How does a protein get a grip on a surface where a helix lies beside the edge of a strand? The site in question, on a ribosomal subunit interface protein from Candidatus Terrybacteria, offered a mixture of chemistries: small alanines and a serine along the helix, greasy valines and leucines toward the strand, exposed backbone, and charged side chains close by. A binder had to cover the nonpolar parts without leaving the polar ones stranded. Ours was a nanobody of 122 residues, and a script chose its mutations. All the structures and binding outcomes I describe came from a prediction model, and none was measured.

The target sequence was: MQVTVKTTKFSLTPAIAAHLSRKLESIARMLSRIESSAAAKQARGRALITARIELERTTRHHRKGIVFRAEANLDVPGRAMLRAEAQGETLHLAIDRMRDELQREIKKWKERSVTRVREGGRALKRRIRKT

The starting nanobody was: QVQLQESGGGLVQAGGSLRLSCAASGNISSDYTMGWYRQAPGKERELVAGIFYFGITLYADSVKGRFTISRDNAKNTVYLQMNSLKPEDTAVYYCAVFKGSRFFVNGGADYWGQGTQVTVSS

Co-folded model of the target and the binder:
């Protein structure tokens, strides 16, 4: 998995970069262990899974205070584009919430993918018959 | 058990460029961080640039826009492209490896290179 980071209205510190990298380790493990399909294994060394991370420092419209936004766009080449977004009063919290949402999105995608594979050969018949 | 081999240091005129390389060999996990530090005479060792296994990068403010860190995970090698060099960049440059997704500004690396001298003449 390859990660890129874009920041808006702040500079990335060593502490935040380390925190983000640690949190994304769990995402990489989910993709390695869950995504063990032949297509994913054949994609290694060509099109890597990429995670585009956006971190933004912003201000809420009707309140004083800083809100941080964290967004992840996960590209699984030839398979999926998954997105997660969260906010928090700190960068650490926004990153943690974004990672948790990304984990949920990966689990949902994996469950839909398994269901589609199981139904792929039979799903055409079931859709015709409404089974 | 990790060995670091540095290259690319030397003497260059101000405004010039150098490219440092550091190859890591031995048994390294897939979740390590690599970086470059420097130490000028009479000063403490300081971070120049770091790169996490997944490609997240960091730079000291003094080198932003002039230096570029990159890594080749297949070769376990980190590179530092140093452009627009200034006399202030004169130091011994050290390659560093941190196990896991750890990174410290003032050192604390698990493995260090021997250092390579970079001298920028005015």
């Amino acid at each position: 998995m390859q990660v890129t980071v874009k920041t808006t209205k702040f500079s990335l510190t060593p502490a935040i970069a380390a925190h983000l990298s640690r949190k994304l380790e769990s995402i990489a493990r989910m993709l390695s262990r869950i995504e063990s399909s032949a297509a994913a294994k054949q994609a290694r060394g060509r099109a890597l899974i990429t995670a585009r991370i956006e971190l933004e420092r912003t201000t809420r419209h009707h309140r004083k205070g800083i809100v941080f936004r964290a967004e992840a766009n996960l590209d699984v080449p030839g398979r999926a584009m998954l997105r997660a977004e969260a906010q928090g009063e700190t960068l650490h919290l926004a990153i943690d919430r974004m990672r948790d949402e990304l984990q949920r999105e990966i689990k949902k995608w994996k469950e839909r993918s398994v269901t589609r594979v199981r139904e792929g050969g039979r799903a055409l018949k079931r859709r015709i018959r409404k089974t | 058990q990790v060995q670091l081999q540095e290259s690319g240091g030397g003497l260059v005129q101000a405004g010039g460029s150098l490219r440092l390389s550091c190859a890591a060999s031995g048994n390294i996990s897939s979740d390590y961080t690599m970086g470059w530090y420097r130490q000028a005479p009479g000063k403490e060792r300081e971070l120049v640039a770091g790169i996490f296994y997944f490609g997240i990068t960091l730079y000291a403010d003094s080198v932003k826009g002039r230096f570029t860190i990159s890594r080749d995970n297949a070769k376990n090698t980190v590179y530092l492209q140093m452009n627009s060099l200034k006399p202030e960049d004169t130091a011994v440059y050290y390659c560093a490896v941190f196990k896991g997704s750890r990174f410290f500004v003032n050192g604390g690396a698990d493995y260090w290179g021997q250092g390579t001298q970079v001298t920028v003449s005015s």

I number residues sequentially along each chain, with no antibody numbering scheme. In the starting model, the nanobody's CDR2 loop laid Phe52, Phe54, Ile56 and Leu58 across the helix and strand, while CDR3 added Ser101 and Val105 along the helix. Each round made one mutation in the best design so far, which I will call the parent sequence.

We began with Leu58Tyr in CDR2, where the leucine rested against the target's Leu12, Pro14 and Ala17. In the prediction, Leu58Tyr appeared to impair binding severely. The tyrosine lay against Thr13 and Pro14 but no longer reached Leu12 or Ala17. A long, flat ring probably could not settle where the branched leucine had.

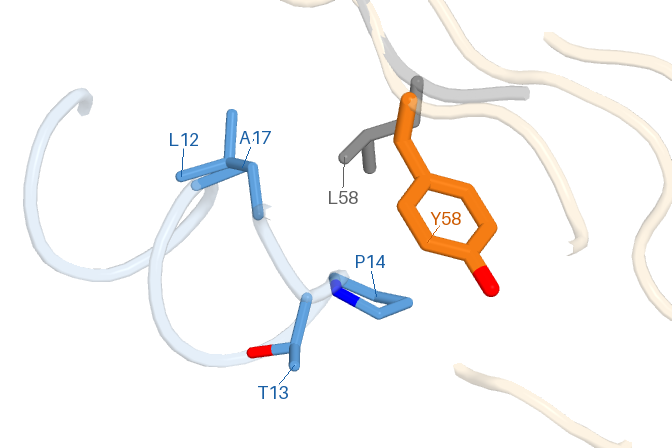
Leu58Tyr beside the target's Leu12, Thr13, Pro14 and Ala17, with the old side chain in gray, the new one in orange and the target's residues in blue. The close-ups each come from a single predicted structure, whose polar contacts are dashed; the description keeps to bonds found in a majority of the models.

The second round was Gly55Ala, at a CDR2 glycine that only grazed the target's Gln2 and Val3. The substitution sharply reduced predicted affinity. The alanine still brushed Val3, but its neighbor Phe54 lost a backbone-to-backbone hydrogen bond with that residue. Glycine can adopt backbone angles that other residues find costly, and the loop may have depended on that freedom.

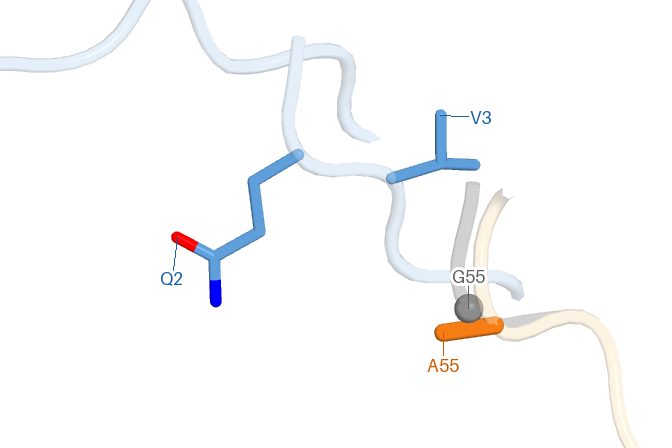
Gly55Ala with the target's Gln2 and Val3.

Next came Phe52Arg, where the CDR2 ring covered Ala17, Ala18 and Ser21 on the target helix. Against the parent sequence, this variant lost heavily on computed affinity. The model could not place it with confidence, so I have no new contacts to describe. My inference is that a flexible, charged chain made a poor cover for a patch of such small, uncharged residues.

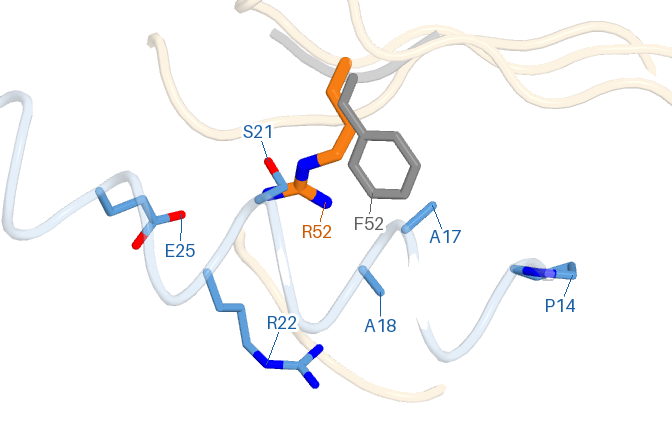
Phe52Arg, with the variant laid onto the parent's pose, near the target's Pro14, Ala17, Ala18, Ser21, Arg22 and Glu25.

In round four, Ile56Val removed one carbon from a CDR2 side chain that sat among the target's Val3, Val5, Leu20 and Ser21. The mutation appeared to weaken modelled binding a great deal. The nanobody adopted a different pose, in which the valine touched Met1 instead. Isoleucine spanned the gap between strand and helix, and the shorter valine may have been unable to anchor the loop there.

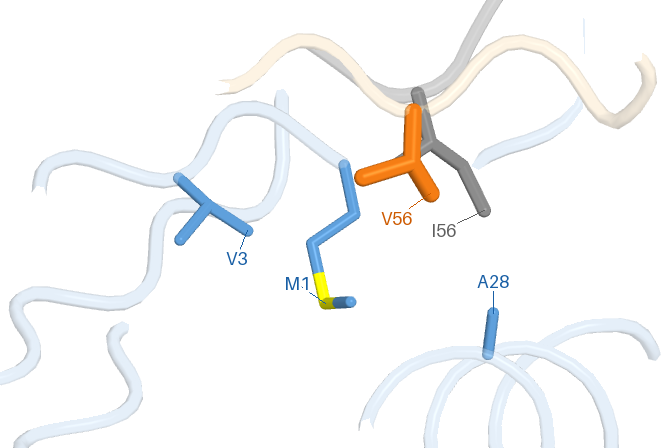
Ile56Val, with the old binder laid onto the new pose, near the target's Met1, Val3 and Ala28.

Round five took us to CDR3 with Ser101Met. The serine leaned on the target's Arg22 and formed a hydrogen bond with Glu25. The substitution greatly lowered predicted affinity, and no reliable pose emerged. Methionine is longer and has no hydroxyl to offer a carboxylate, so both its size and its chemistry may have counted against it.

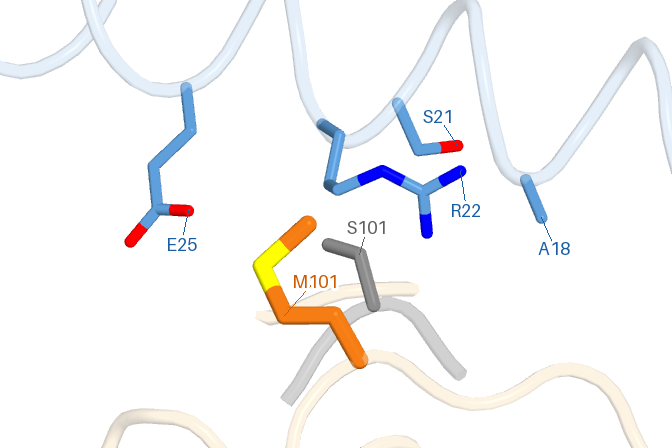
Ser101Met with the target's Ala18, Ser21, Arg22 and Glu25.

Round six tried Phe52Leu, replacing the ring over the target's Ala17, Ala18 and Ser21 with a smaller nonpolar group. The variant fell far behind the parent sequence on computed affinity, and the model was unsure where it sat. This suggested that being hydrophobic was not enough here, and that the breadth of the ring mattered.

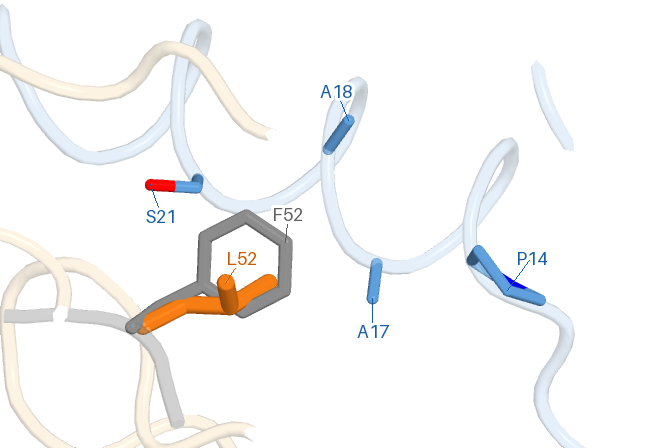
Phe52Leu with the target's Pro14, Ala17, Ala18 and Ser21.

Round seven made the same exchange two residues along, Phe54Leu. This phenylalanine contacted the target's Met1, Val3, Leu24, Glu25 and Ala28, with hydrogen bonds involving the backbone at Gln2 and Val3. Phe54Leu appeared to improve predicted binding, and it was carried into the parent sequence. The leucine kept Met1, Val3, Leu24 and Glu25, along with the backbone-to-backbone bond to Val3, while giving up Ala28 and the bond to Gln2. The contacts alone did not explain the gain, though a branched side chain may have nested more comfortably among those aliphatic neighbors.

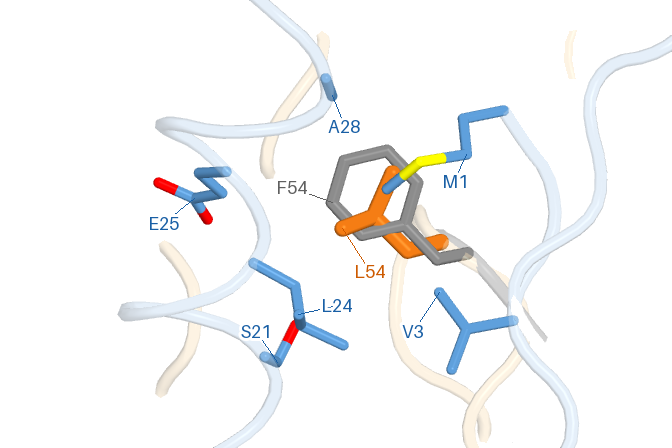
Phe54Leu with the target's Met1, Val3, Ser21, Leu24, Glu25 and Ala28.

With Leu54 in place, round eight tested Gly55Ser, at the glycine that lightly touched the target's Gln2 and Val3. The substitution cut modelled affinity steeply. The serine just reached Val3, and no neighboring contact was lost. The hydrogen bond that disappeared with alanine therefore could not be the whole story. More likely, this turn had little tolerance for a side chain, polar or not.

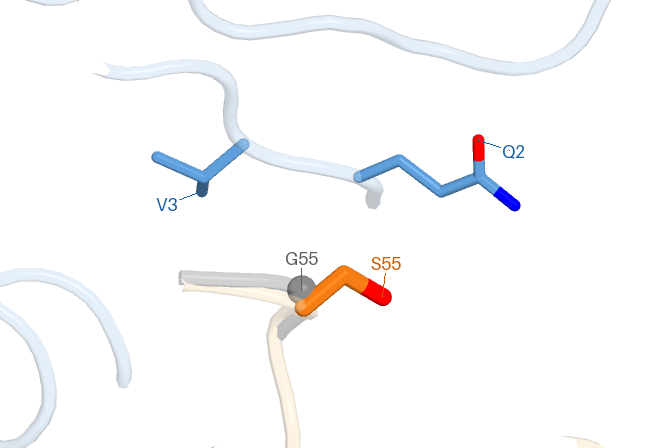
Gly55Ser with the target's Gln2 and Val3.

Round nine revisited Phe52Leu on the Leu54 background, with the ring still lying on the target's Ala17, Ala18 and Ser21. Against the parent sequence, the variant lost on predicted affinity, though by less than before. This time the leucine had a defined position, touching the same residues as the ring. Elsewhere, the nanobody's Leu58 picked up Thr13 and its Leu54 let go of Glu25. Leucine could evidently reach the patch, but it probably covered it less well.

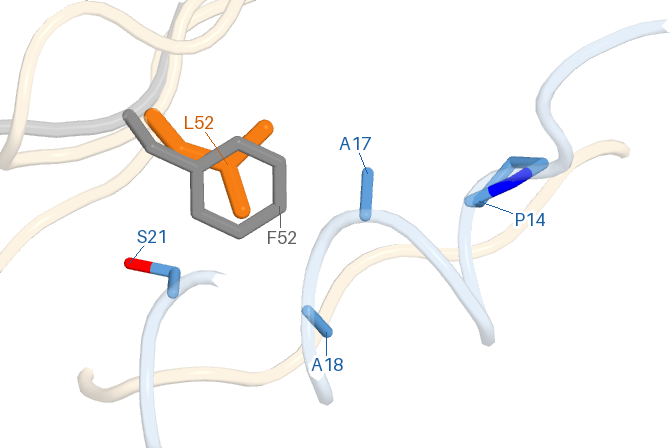
Phe52Leu on the Leu54 background, with the target's Pro14, Ala17, Ala18 and Ser21.

In round ten the mutation was Phe103Leu, at a CDR3 ring that rested on the target's Pro14. It appeared to strengthen computed binding, and Leu103 joined Leu54 in the parent sequence. The leucine kept the contact with Pro14. The nanobody's Ser101 gained a hydrogen bond to the target's Ser21, and its Leu58 traded Ala17 for Thr13. Perhaps the smaller side chain let CDR3 settle more closely along the helix.

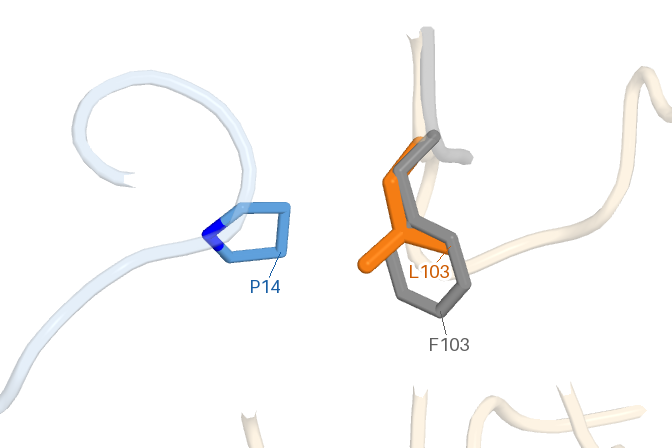
Phe103Leu with the target's Pro14.

Round eleven was Tyr53Ser, at a CDR2 tyrosine that made no consistent contact with the target. The substitution was roughly neutral with respect to predicted affinity, so the parent sequence kept its tyrosine. The serine only skimmed Glu25. Although this position lay between two interface residues, its side chain seemed to contribute little.

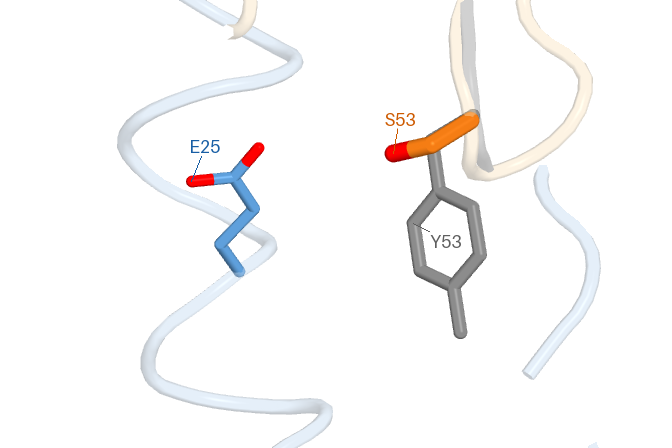
Tyr53Ser with the target's Glu25.

Round twelve brought Ser101Pro. By now this serine was hydrogen-bonded to the target's Ser21 and Glu25, lay against Ser21 and Arg22, and had a backbone hydrogen bond with Arg22. The variant trailed the parent sequence by a wide margin on modelled affinity. The pose shifted, the proline found no lasting contact, and the nanobody's Val105 came away from Pro14. Like methionine, proline lacks the hydroxyl, which was plausibly the shared problem, and it also restricts the backbone.

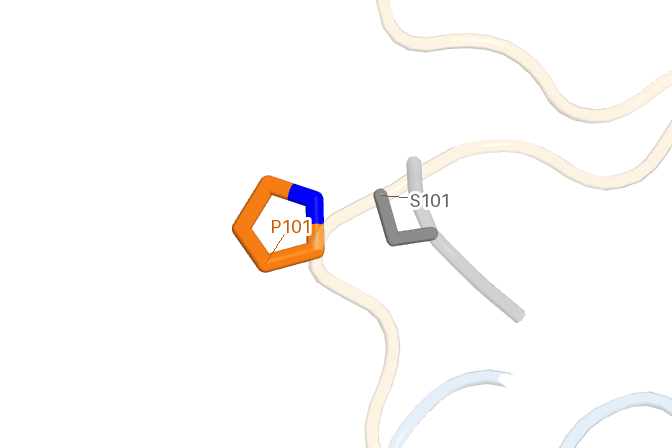
Ser101Pro, with the old binder laid onto the new pose and no target residue close enough to be drawn.

Next door, round thirteen made Arg102Val, at a CDR3 arginine that had only a glancing contact with the target's Ala18. The mutation appeared to damage predicted binding badly. The valine made no stable contact, the pose moved, and the nanobody's Leu103 lost its hold on Pro14. So faint an original contact could hardly account for this. Valine branches close to the backbone and may have reshaped the loop, or the arginine's charge may have mattered.

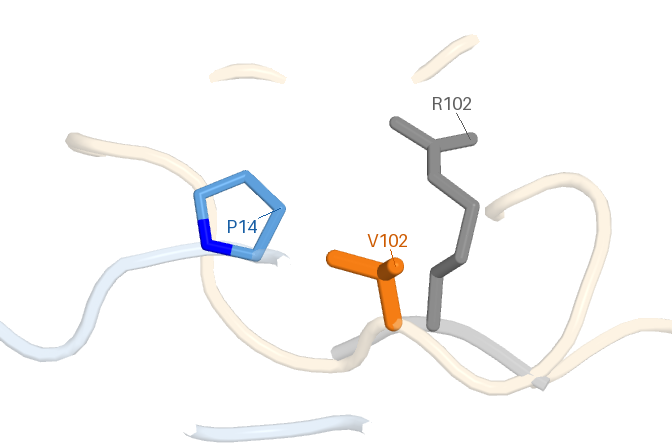
Arg102Val, with the old binder laid onto the new pose, near the target's Pro14.

Round fourteen tested Thr57Met, where the CDR2 threonine just brushed the target's Leu12. The substitution left computed affinity about where it was, and it was not carried forward. Methionine touched Leu12 just as lightly, which suggested that the extra length found nothing useful to grip.

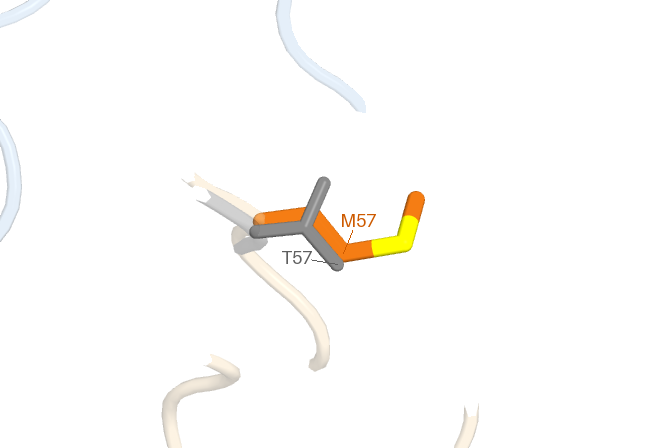
Thr57Met, with no target residue close enough to be drawn.

In round fifteen, Phe52Gly removed the side chain that covered the target's Ala17, Ala18 and Ser21. Against the parent sequence, the variant lost decisively on predicted affinity, and the model found no pose it could trust. Glycine presumably left that face of the helix bare, in keeping with the idea that arginine and leucine had also been poor substitutes for a broad ring.

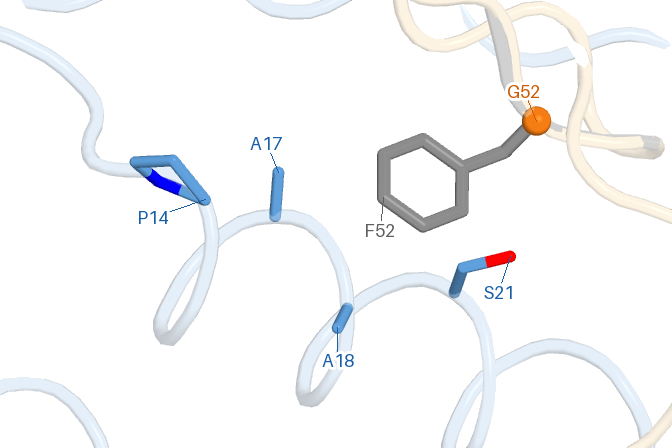
Phe52Gly, with the variant laid onto the parent's pose, near the target's Pro14, Ala17, Ala18 and Ser21.

The best design overall thus carried Phe54Leu and Phe103Leu. It was predicted to bind far better than the starting nanobody, and its interface was modelled with confidence.

Its sequence was: QVQLQESGGGLVQAGGSLRLSCAASGNISSDYTMGWYRQAPGKERELVAGIFYLGITLYADSVKGRFTISRDNAKNTVYLQMNSLKPEDTAVYYCAVFKGSRLFVNGGADYWGQGTQVTVSS

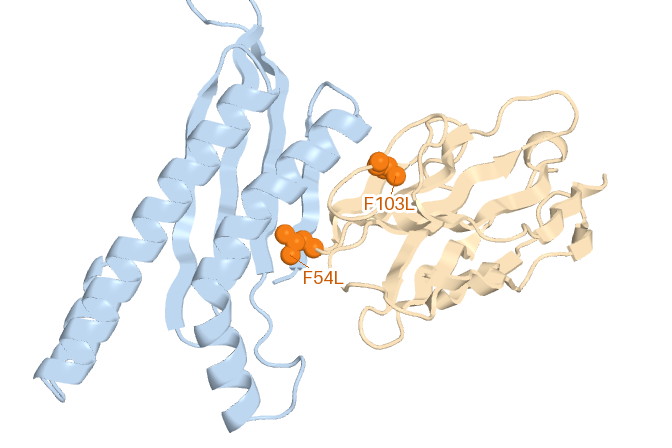
The whole final complex, with the target in pale blue, the nanobody in pale orange and the side chains that differ from the start as orange spheres.

So what did this target want from a binder? In CDR2, the predictions favored a broad aromatic ring at position 52 over the target's Ala17, Ala18 and Ser21, and branched aliphatic side chains around it. These were Leu54 against Met1, Val3 and Leu24, with its backbone paired to Val3; Ile56 reaching from Val3 and Val5 to Leu20 and Ser21; and Leu58 beside Leu12, Thr13 and Pro14. In CDR3, they favored a small hydrogen-bonding residue, Ser101, facing the target's Ser21, Arg22 and Glu25. Leu103 lay on Pro14, as did Val105, which was never varied.

The predictions argued against shrinking the nanobody's Phe52 or Ile56, putting a charge at 52, using aromatic rings in place of the leucines at 54, 58 and 103, or taking the hydroxyl from 101. Positions 53 and 57 each tolerated the one change tried. Gly55 and Arg102, however, were best left alone: they hardly met the target, yet replacing either came at a large predicted cost.